Side-chain changes in a minibinder against a YdhG-like protein

The surface covered by the binder was a patch of strands and loops on a YdhG-like domain-containing protein from Eubacteriales. It combined a tryptophan, a methionine and histidines with several lysine-bearing loops, and two helices of the 78-residue minibinder lay against it. Every structure and binding effect described here was predicted by computation, and none was measured.

Target sequence: MVHVTLTERIPEVPRITTVDAYIAEYNGDIQERLKKLRKLILDCSPDITEKISWGMPTFVLRGNLVHFSAQKRHIGFHPAPSAIEAFTSRLSGYKYSKGTVQFPNDKPIPYDLVREMVQFRVLENTAKGKRTEVL

Starting binder sequence: QERRRRREEVIEKARLFLIMAEEILKDPDADEDDKRFQRNILYYMIAELEELLAEGDEGREEIEALIEKAKRYLRRLQ

This is the structural model for those sequences.
């Protein structure tokens, strides 16, 4: 169940503060998809950490890495514009935009493609910080 | 430096999700659940951008523009 607020005011602190708790709000196939995405993302580097930011699972490696979100009819995968641009030729079967791709609940998630996109983002973020690693 | 890095990360995230919100506004197939998800993101975004303004003046003009755009999109998603 996604936490939803319908007011113009700033939402109060959300009750879901961990990725475990986020995933626990779902069941069945959707929950399994979320578990697989989480594991796959974390497996791309031991330096990746996770949190809930703006109500969704957020993965961090020297800055924002990727996010995902469970929505009514799809899971949104948010790997940033650079990853969408780099992998456009392999996204034609999915609804995607500048920084987001949608994985419909009634189609398989292309986990190998997701892994490659996350690995691309890991290399990007790691390269950005490489000059300071010696310190 | 840490405050500047956080500010840059929040601004980058705001730009990303404003694009997503605009796409939902243009999508004839978007339903109430799609719109509710976007409204929730925009509420969080505005809150964090306003915190950045309270913390200092760096990037104020851009942050204010992002807040105004987020508020405009939020009104259209009602």

At the start, the binder's first helix placed K13 and F17 against target W54 and H67, while its second brought I41, Y44, M45 and E48 to W54. Binder D27 and D33 formed salt bridges with target K95 and K72, respectively. Each design was compared with the parent sequence, meaning the best one up to that point. All changes were in the binder.

The first design changed K to M at position 13 and was predicted to bind better. The lysine had hydrogen-bonded to target S53 and rested against W54 and H67. Methionine packed against all of these, and binder E9 gained contact with target N64. An uncharged, flexible chain probably suited these rings because it could cover them without the cost of partly burying a charge. This became the parent sequence.

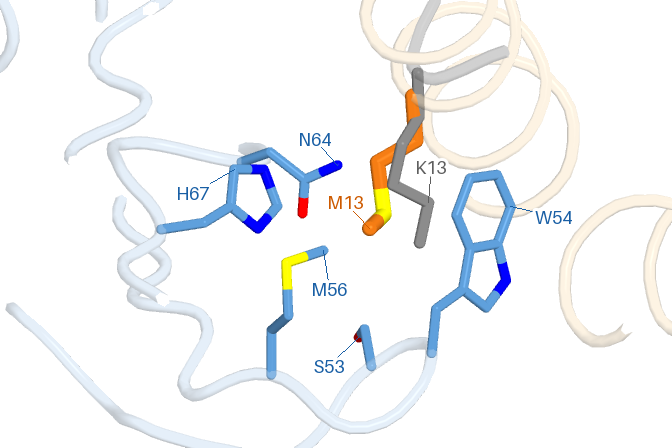
K to M at position 13 near target S53, W54 and H67, with the old side chain in gray, the new one in orange and target residues in blue. Each close-up shows one of several predicted models, with close polar atoms joined by dashes; a bond that most other predictions lack is treated as absent in the text.

Changing I to V at position 24, D to E at position 34 and I to V at position 41 left predicted binding about the same. Position 24 had no lasting target contact, and either acid at 34 only grazed target Q71 and H74. V41 kept target W54 but gave up M56, which binder F37 picked up. Binder D33 lost its salt bridge to target K72 at no evident net cost. The changes were not kept.

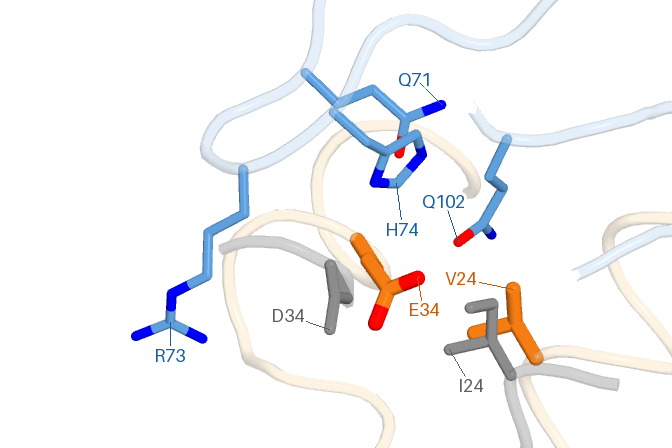
D to E at position 34 and I to V at position 24, with target Q71, R73, H74 and Q102.

A design with R to Q at position 36 was predicted to bind about as well as the parent sequence, which was retained. Neither side chain held a steady contact with the target, and a new salt bridge between binder E9 and target K51 brought no clear benefit.

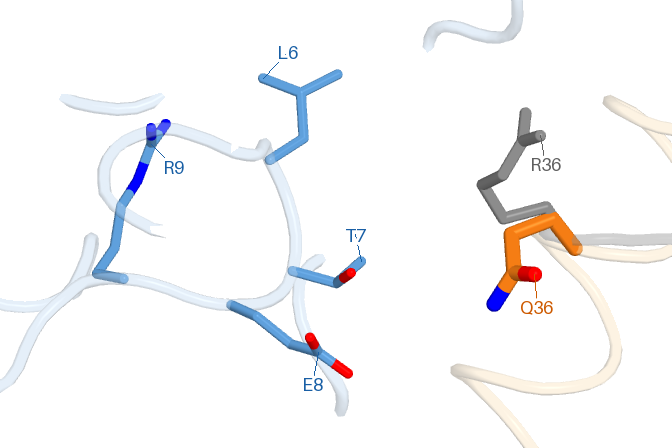
R to Q at position 36, with target L6, T7, E8 and R9.

The next design combined E to L at position 12, I to A at position 19 and D to E at position 33, and was predicted to bind far worse. L12 reached target P81, but the short A19 lost target K98, and E33 touched target K72 without the former salt bridge. The binder shifted, separating its M13 from target S53 and its F17 from target H78. No single change could be blamed, and none was kept.

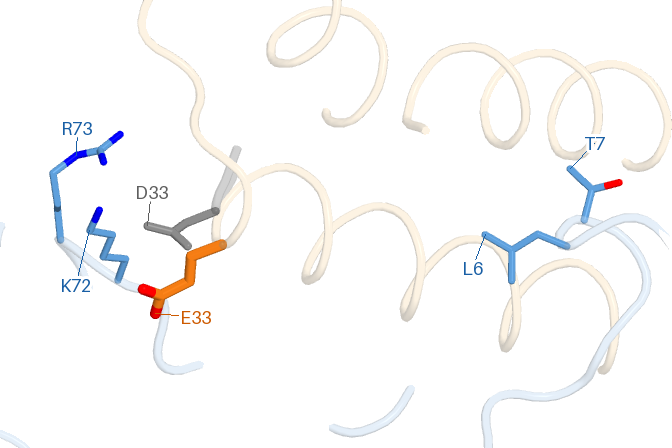
D to E at position 33, with target L6, T7, K72 and R73.

With E to Y at position 12, A to L at position 14 and R to T at position 36, the binder was predicted to bind much worse. Y12 merely brushed target A80 and P81, and neither L14 nor T36 engaged the target. In a shifted pose, binder F17 lost target W54 and binder M13 lost S53. The added bulk on the first helix may have altered how it sat, and the design was dropped.

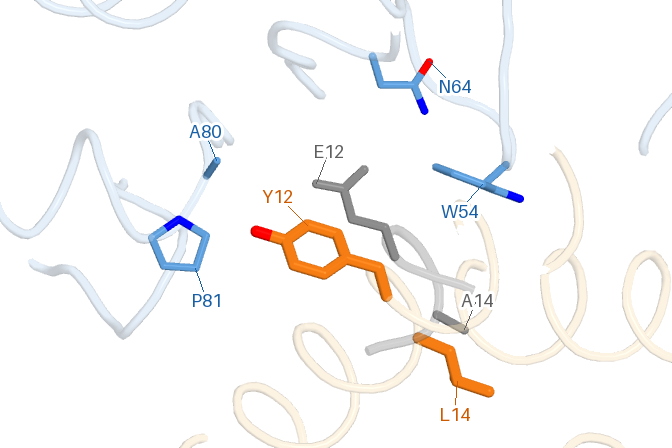
E to Y at position 12 and A to L at position 14, with target W54, N64, A80 and P81.

Changing E to D at position 9, D to Y at position 33 and R to E at position 36 also gave a design predicted to bind far worse. D9 stayed on target G63 and N64, while E36 made no stable contact. Y33 lay against target Q71 and K72 but had no charge to pair with the lysine. The binder moved, and its M13, F17 and I41 lost target S53, H78 and W54, respectively. The parent sequence stood.

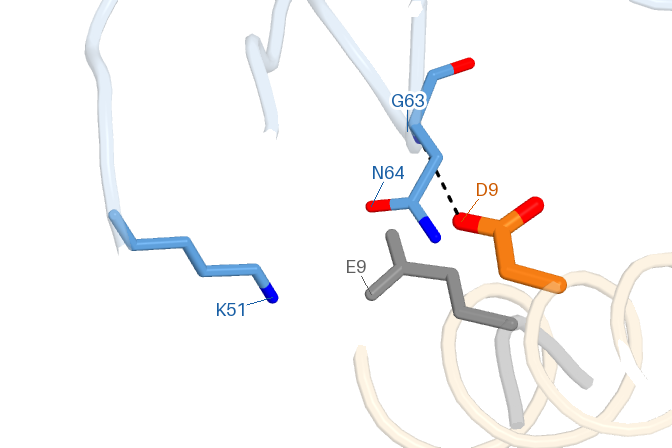
E to D at position 9, with target K51, G63 and N64.

The design with Q to S at position 1 and I to V at position 41 was predicted to bind better. Position 1 had no persistent target contact in either form. Valine, a carbon shorter than isoleucine, again kept target W54 and yielded M56 to binder F37. Because the same valine had appeared in a neutral design, the contacts did not clearly explain the gain. Both changes entered the parent sequence.

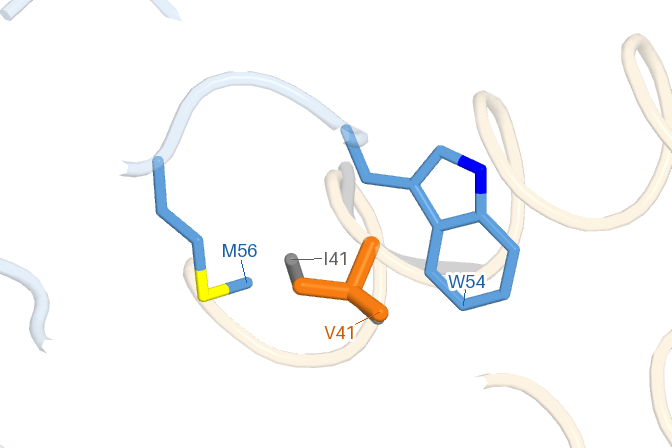
I to V at position 41, with target W54 and M56.

Next came I to Y at position 19 and V to W at position 41, a pair predicted to bind much worse. Y19 added target S97 to the existing K98 contact. W41 left target W54 for M56 and H78, while binder F17 lost H78 as the pose changed. A site that accepted isoleucine and valine may have been too small for an indole ring, although the tyrosine could also have contributed. Neither was retained.

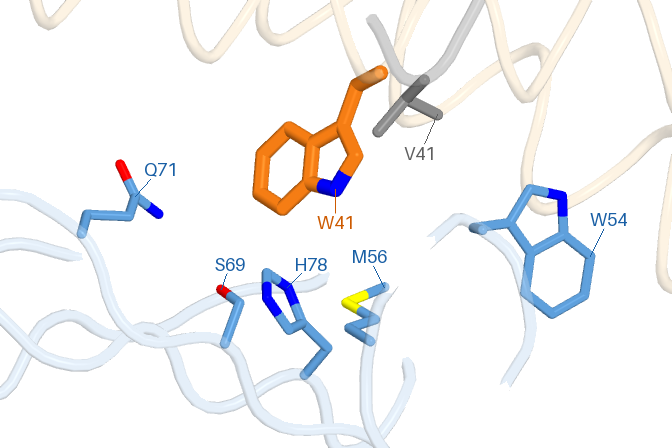
V to W at position 41, with target W54, M56, S69, Q71 and H78.

A design carrying R to N at position 36, Y to F at position 44 and M to L at position 45 was predicted to bind far worse. N36 stayed clear of the target, F44 still lay on target W54 and G55, and L45 still met W54. However, binder V41 lost its packing on W54, binder E48 lost its hydrogen bond to it, and binder M13 left target S53. Even conservative replacements apparently disturbed the fit around the tryptophan, and they were discarded.

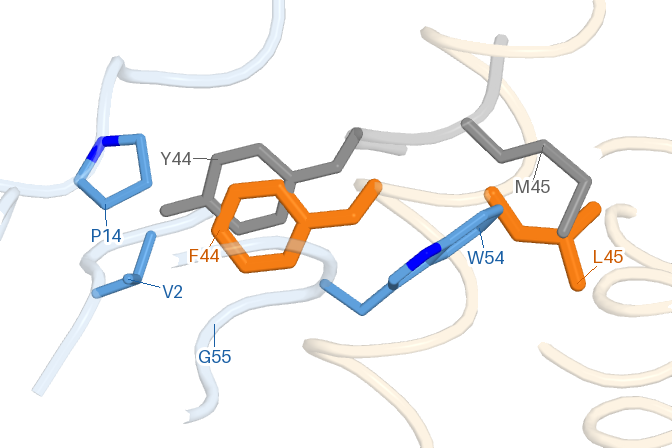
Y to F at position 44 and M to L at position 45, with target W54 and G55.

Changing E to D at position 12, I to L at position 19 and M to I at position 20 produced a design predicted to bind better. E12 had by then been hydrogen-bonded to the backbone of target N64, and the shorter D12 also bonded to that residue. L19 only skimmed target P81 and K98, while I20 preserved the packing on target H78 and T100. Shorter or stiffer side chains may have held these contacts with less loss of freedom, but no change was isolated. All three were carried forward.

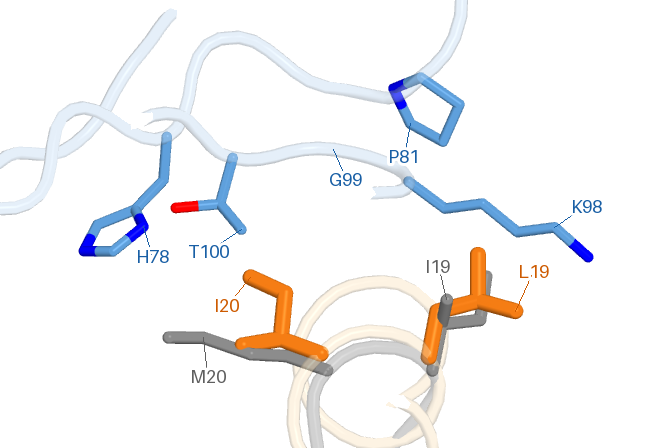
M to I at position 20 and I to L at position 19, with target H78, P81, K98 and T100.

The combination of D to N at position 27, D to H at position 33 and M to W at position 45 was predicted to bind far worse and was set aside. The binder could not be placed reliably, so its new contacts were unknown. The changes removed acids beside target K95 and K72 and added bulk where methionine had met target W54, any of which might have mattered.

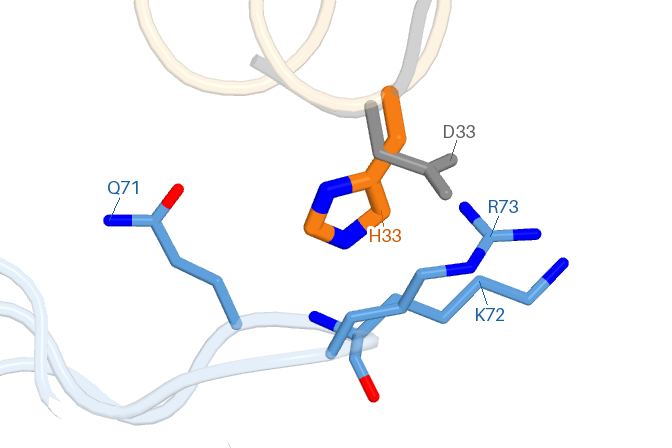
D to H at position 33, with the variant laid onto the earlier design's pose near target Q71, K72 and R73.

With E to K at position 9 and D to V at position 27, predicted binding was essentially unchanged. K9 replaced a salt bridge to target K51 with a nearby like charge, but kept its backbone hydrogen bond to target N64, held G63 and added V60. V27 let go of target K95, which paired with binder D34 instead. The original salt bridges thus seemed replaceable. The parent sequence remained in place.

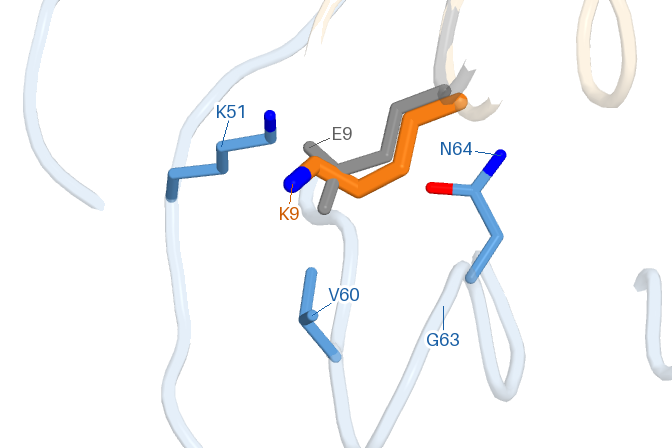
E to K at position 9, with target K51, V60, G63 and N64.

A design with I to Y at position 20 and M to V at position 45 was predicted to bind much worse. Y20 moved to target G99, abandoning H78 and T100, while V45 still touched target W54. The binder shifted, and its E9 lost the links to target K51, G63 and N64. The ring may have fitted poorly where aliphatic chains had served, though the shorter valine was an equally plausible cause. Both were dropped.

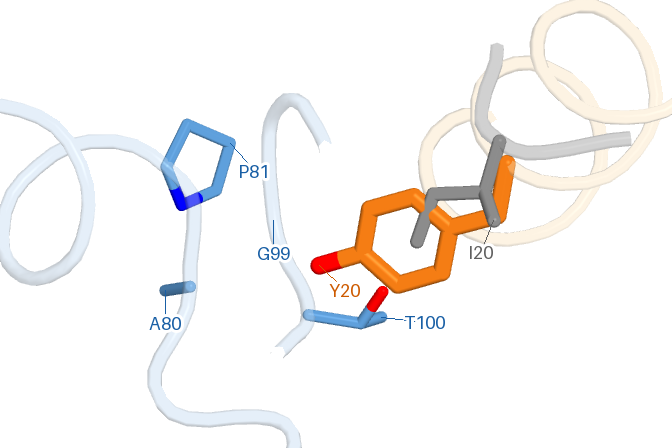
I to Y at position 20, with the old binder laid onto the new pose near target A80, P81, G99 and T100.

Changing M to W at position 13, Y to T at position 44 and M to Y at position 45 gave a binder predicted to bind far worse. W13 kept target W54 and H67 but traded S53 and M56 for N64, L65 and A80. T44 lost target G55, and Y45 remained on W54. The pose moved, breaking the hydrogen bond from binder D12 to target N64. Wider reach at position 13 evidently did not ensure a better fit, and the design was not adopted.

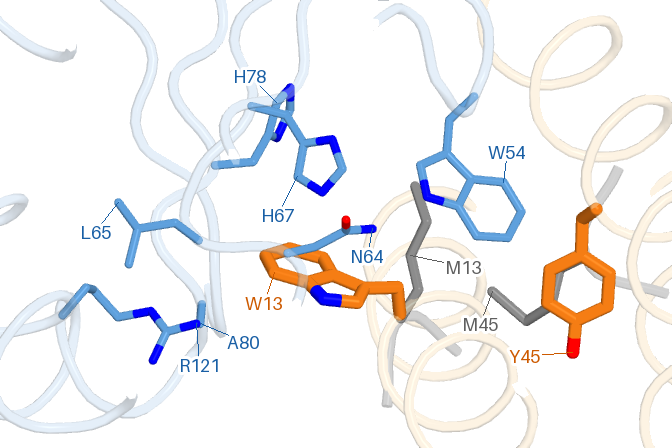
M to W at position 13 and M to Y at position 45, with target W54, N64, L65, H67 and A80.

The design with D to P at position 33, F to W at position 37 and E to K at position 48 was likewise predicted to bind far worse. P33 scarcely reached target K72, and W37 kept target Q71 but lost S69. K48 lay against target W54 without the hydrogen bond, presumably because lysine cannot accept one from the indole nitrogen as glutamate can. The binder shifted, weakening its hold on target G63 and N64. These changes were not kept.

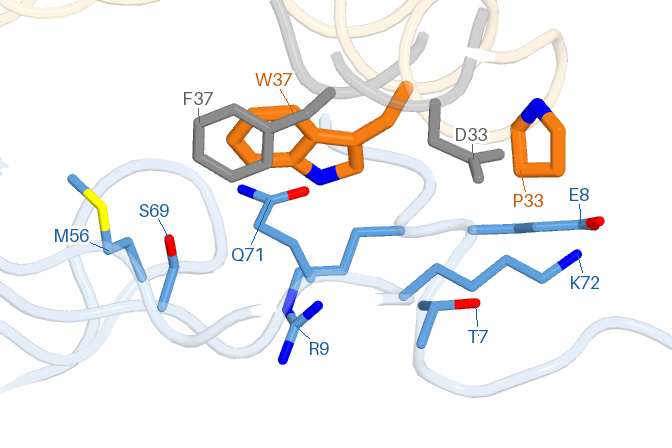
F to W at position 37 and D to P at position 33, with target M56, S69, Q71 and K72.

Changing R to E at position 4, M to P at position 13 and F to H at position 37 yielded a design predicted to bind worse. E4 made only glancing contact with target R131, and H37 lost target S69. P13 touched target W54 and N64 but no longer S53, M56 or H67. Proline lacks methionine's reach and tends to disrupt helices, so it probably contributed. The parent sequence was retained.

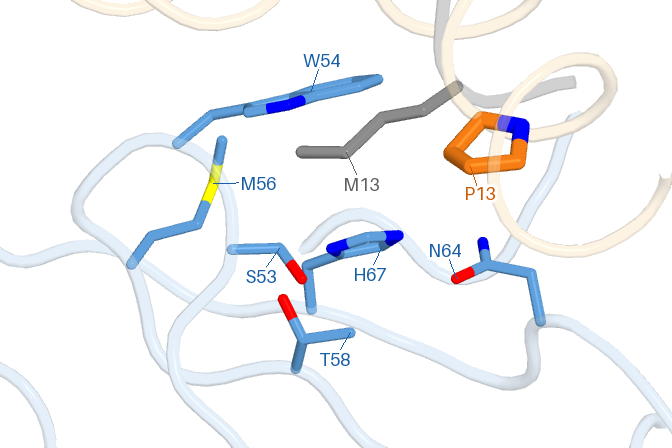
M to P at position 13, with target S53, W54, M56, N64 and H67.

With M to N at position 13, A to Y at position 14 and M to V at position 45, the design was predicted to bind much worse and was discarded. N13 hydrogen-bonded to target N64 and H67 but surrendered S53 and M56. Y14 only grazed target W54, as alanine had, V45 stayed on it, and binder I20 lost target H78. The new polar bonds apparently could not make up for the lost nonpolar packing.

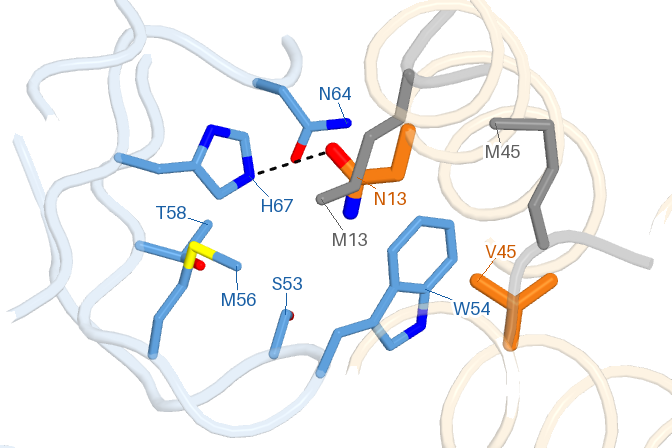
M to N at position 13 and M to V at position 45, with target S53, W54, M56, N64 and H67.

The best design overall carried S1, D12, M13, L19, I20 and V41. It had a confidently modelled interface and was predicted to bind far better than the starting binder.

Final binder sequence: SERRRRREEVIDMARLFLLIAEEILKDPDADEDDKRFQRNVLYYMIAELEELLAEGDEGREEIEALIEKAKRYLRRLQ

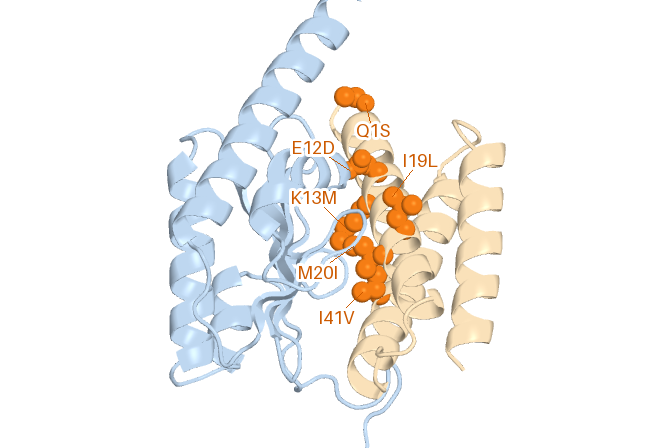
The whole final complex, with the target in pale blue, the binder in pale orange and the side chains that differ from the start as orange spheres.

The predictions favored a binder that enclosed target W54 with closely fitting, mostly nonpolar side chains. The clearest preference was for a flexible, uncharged methionine at binder position 13, spanning target S53, W54, M56 and H67 alongside the aromatic binder F17, which was never varied. The second helix did best with F37 on target S69 and Q71, and with a small branched residue at 41, Y44, M45 and a hydrogen-bond acceptor at 48 around W54. Toward the edges, the best design had an aliphatic residue at 20 on target H78 and T100, and a short acid at 12 bonded to target N64.

The predictions tolerated losing the acids at binder positions 9 and 27 together, but disfavored designs with large rings at 13, 20 or 41, or with proline or asparagine at 13. Every design that replaced binder D33 or M45 was predicted to bind far worse. Because these unfavorable changes always came with others, they marked risks to avoid rather than individually established causes.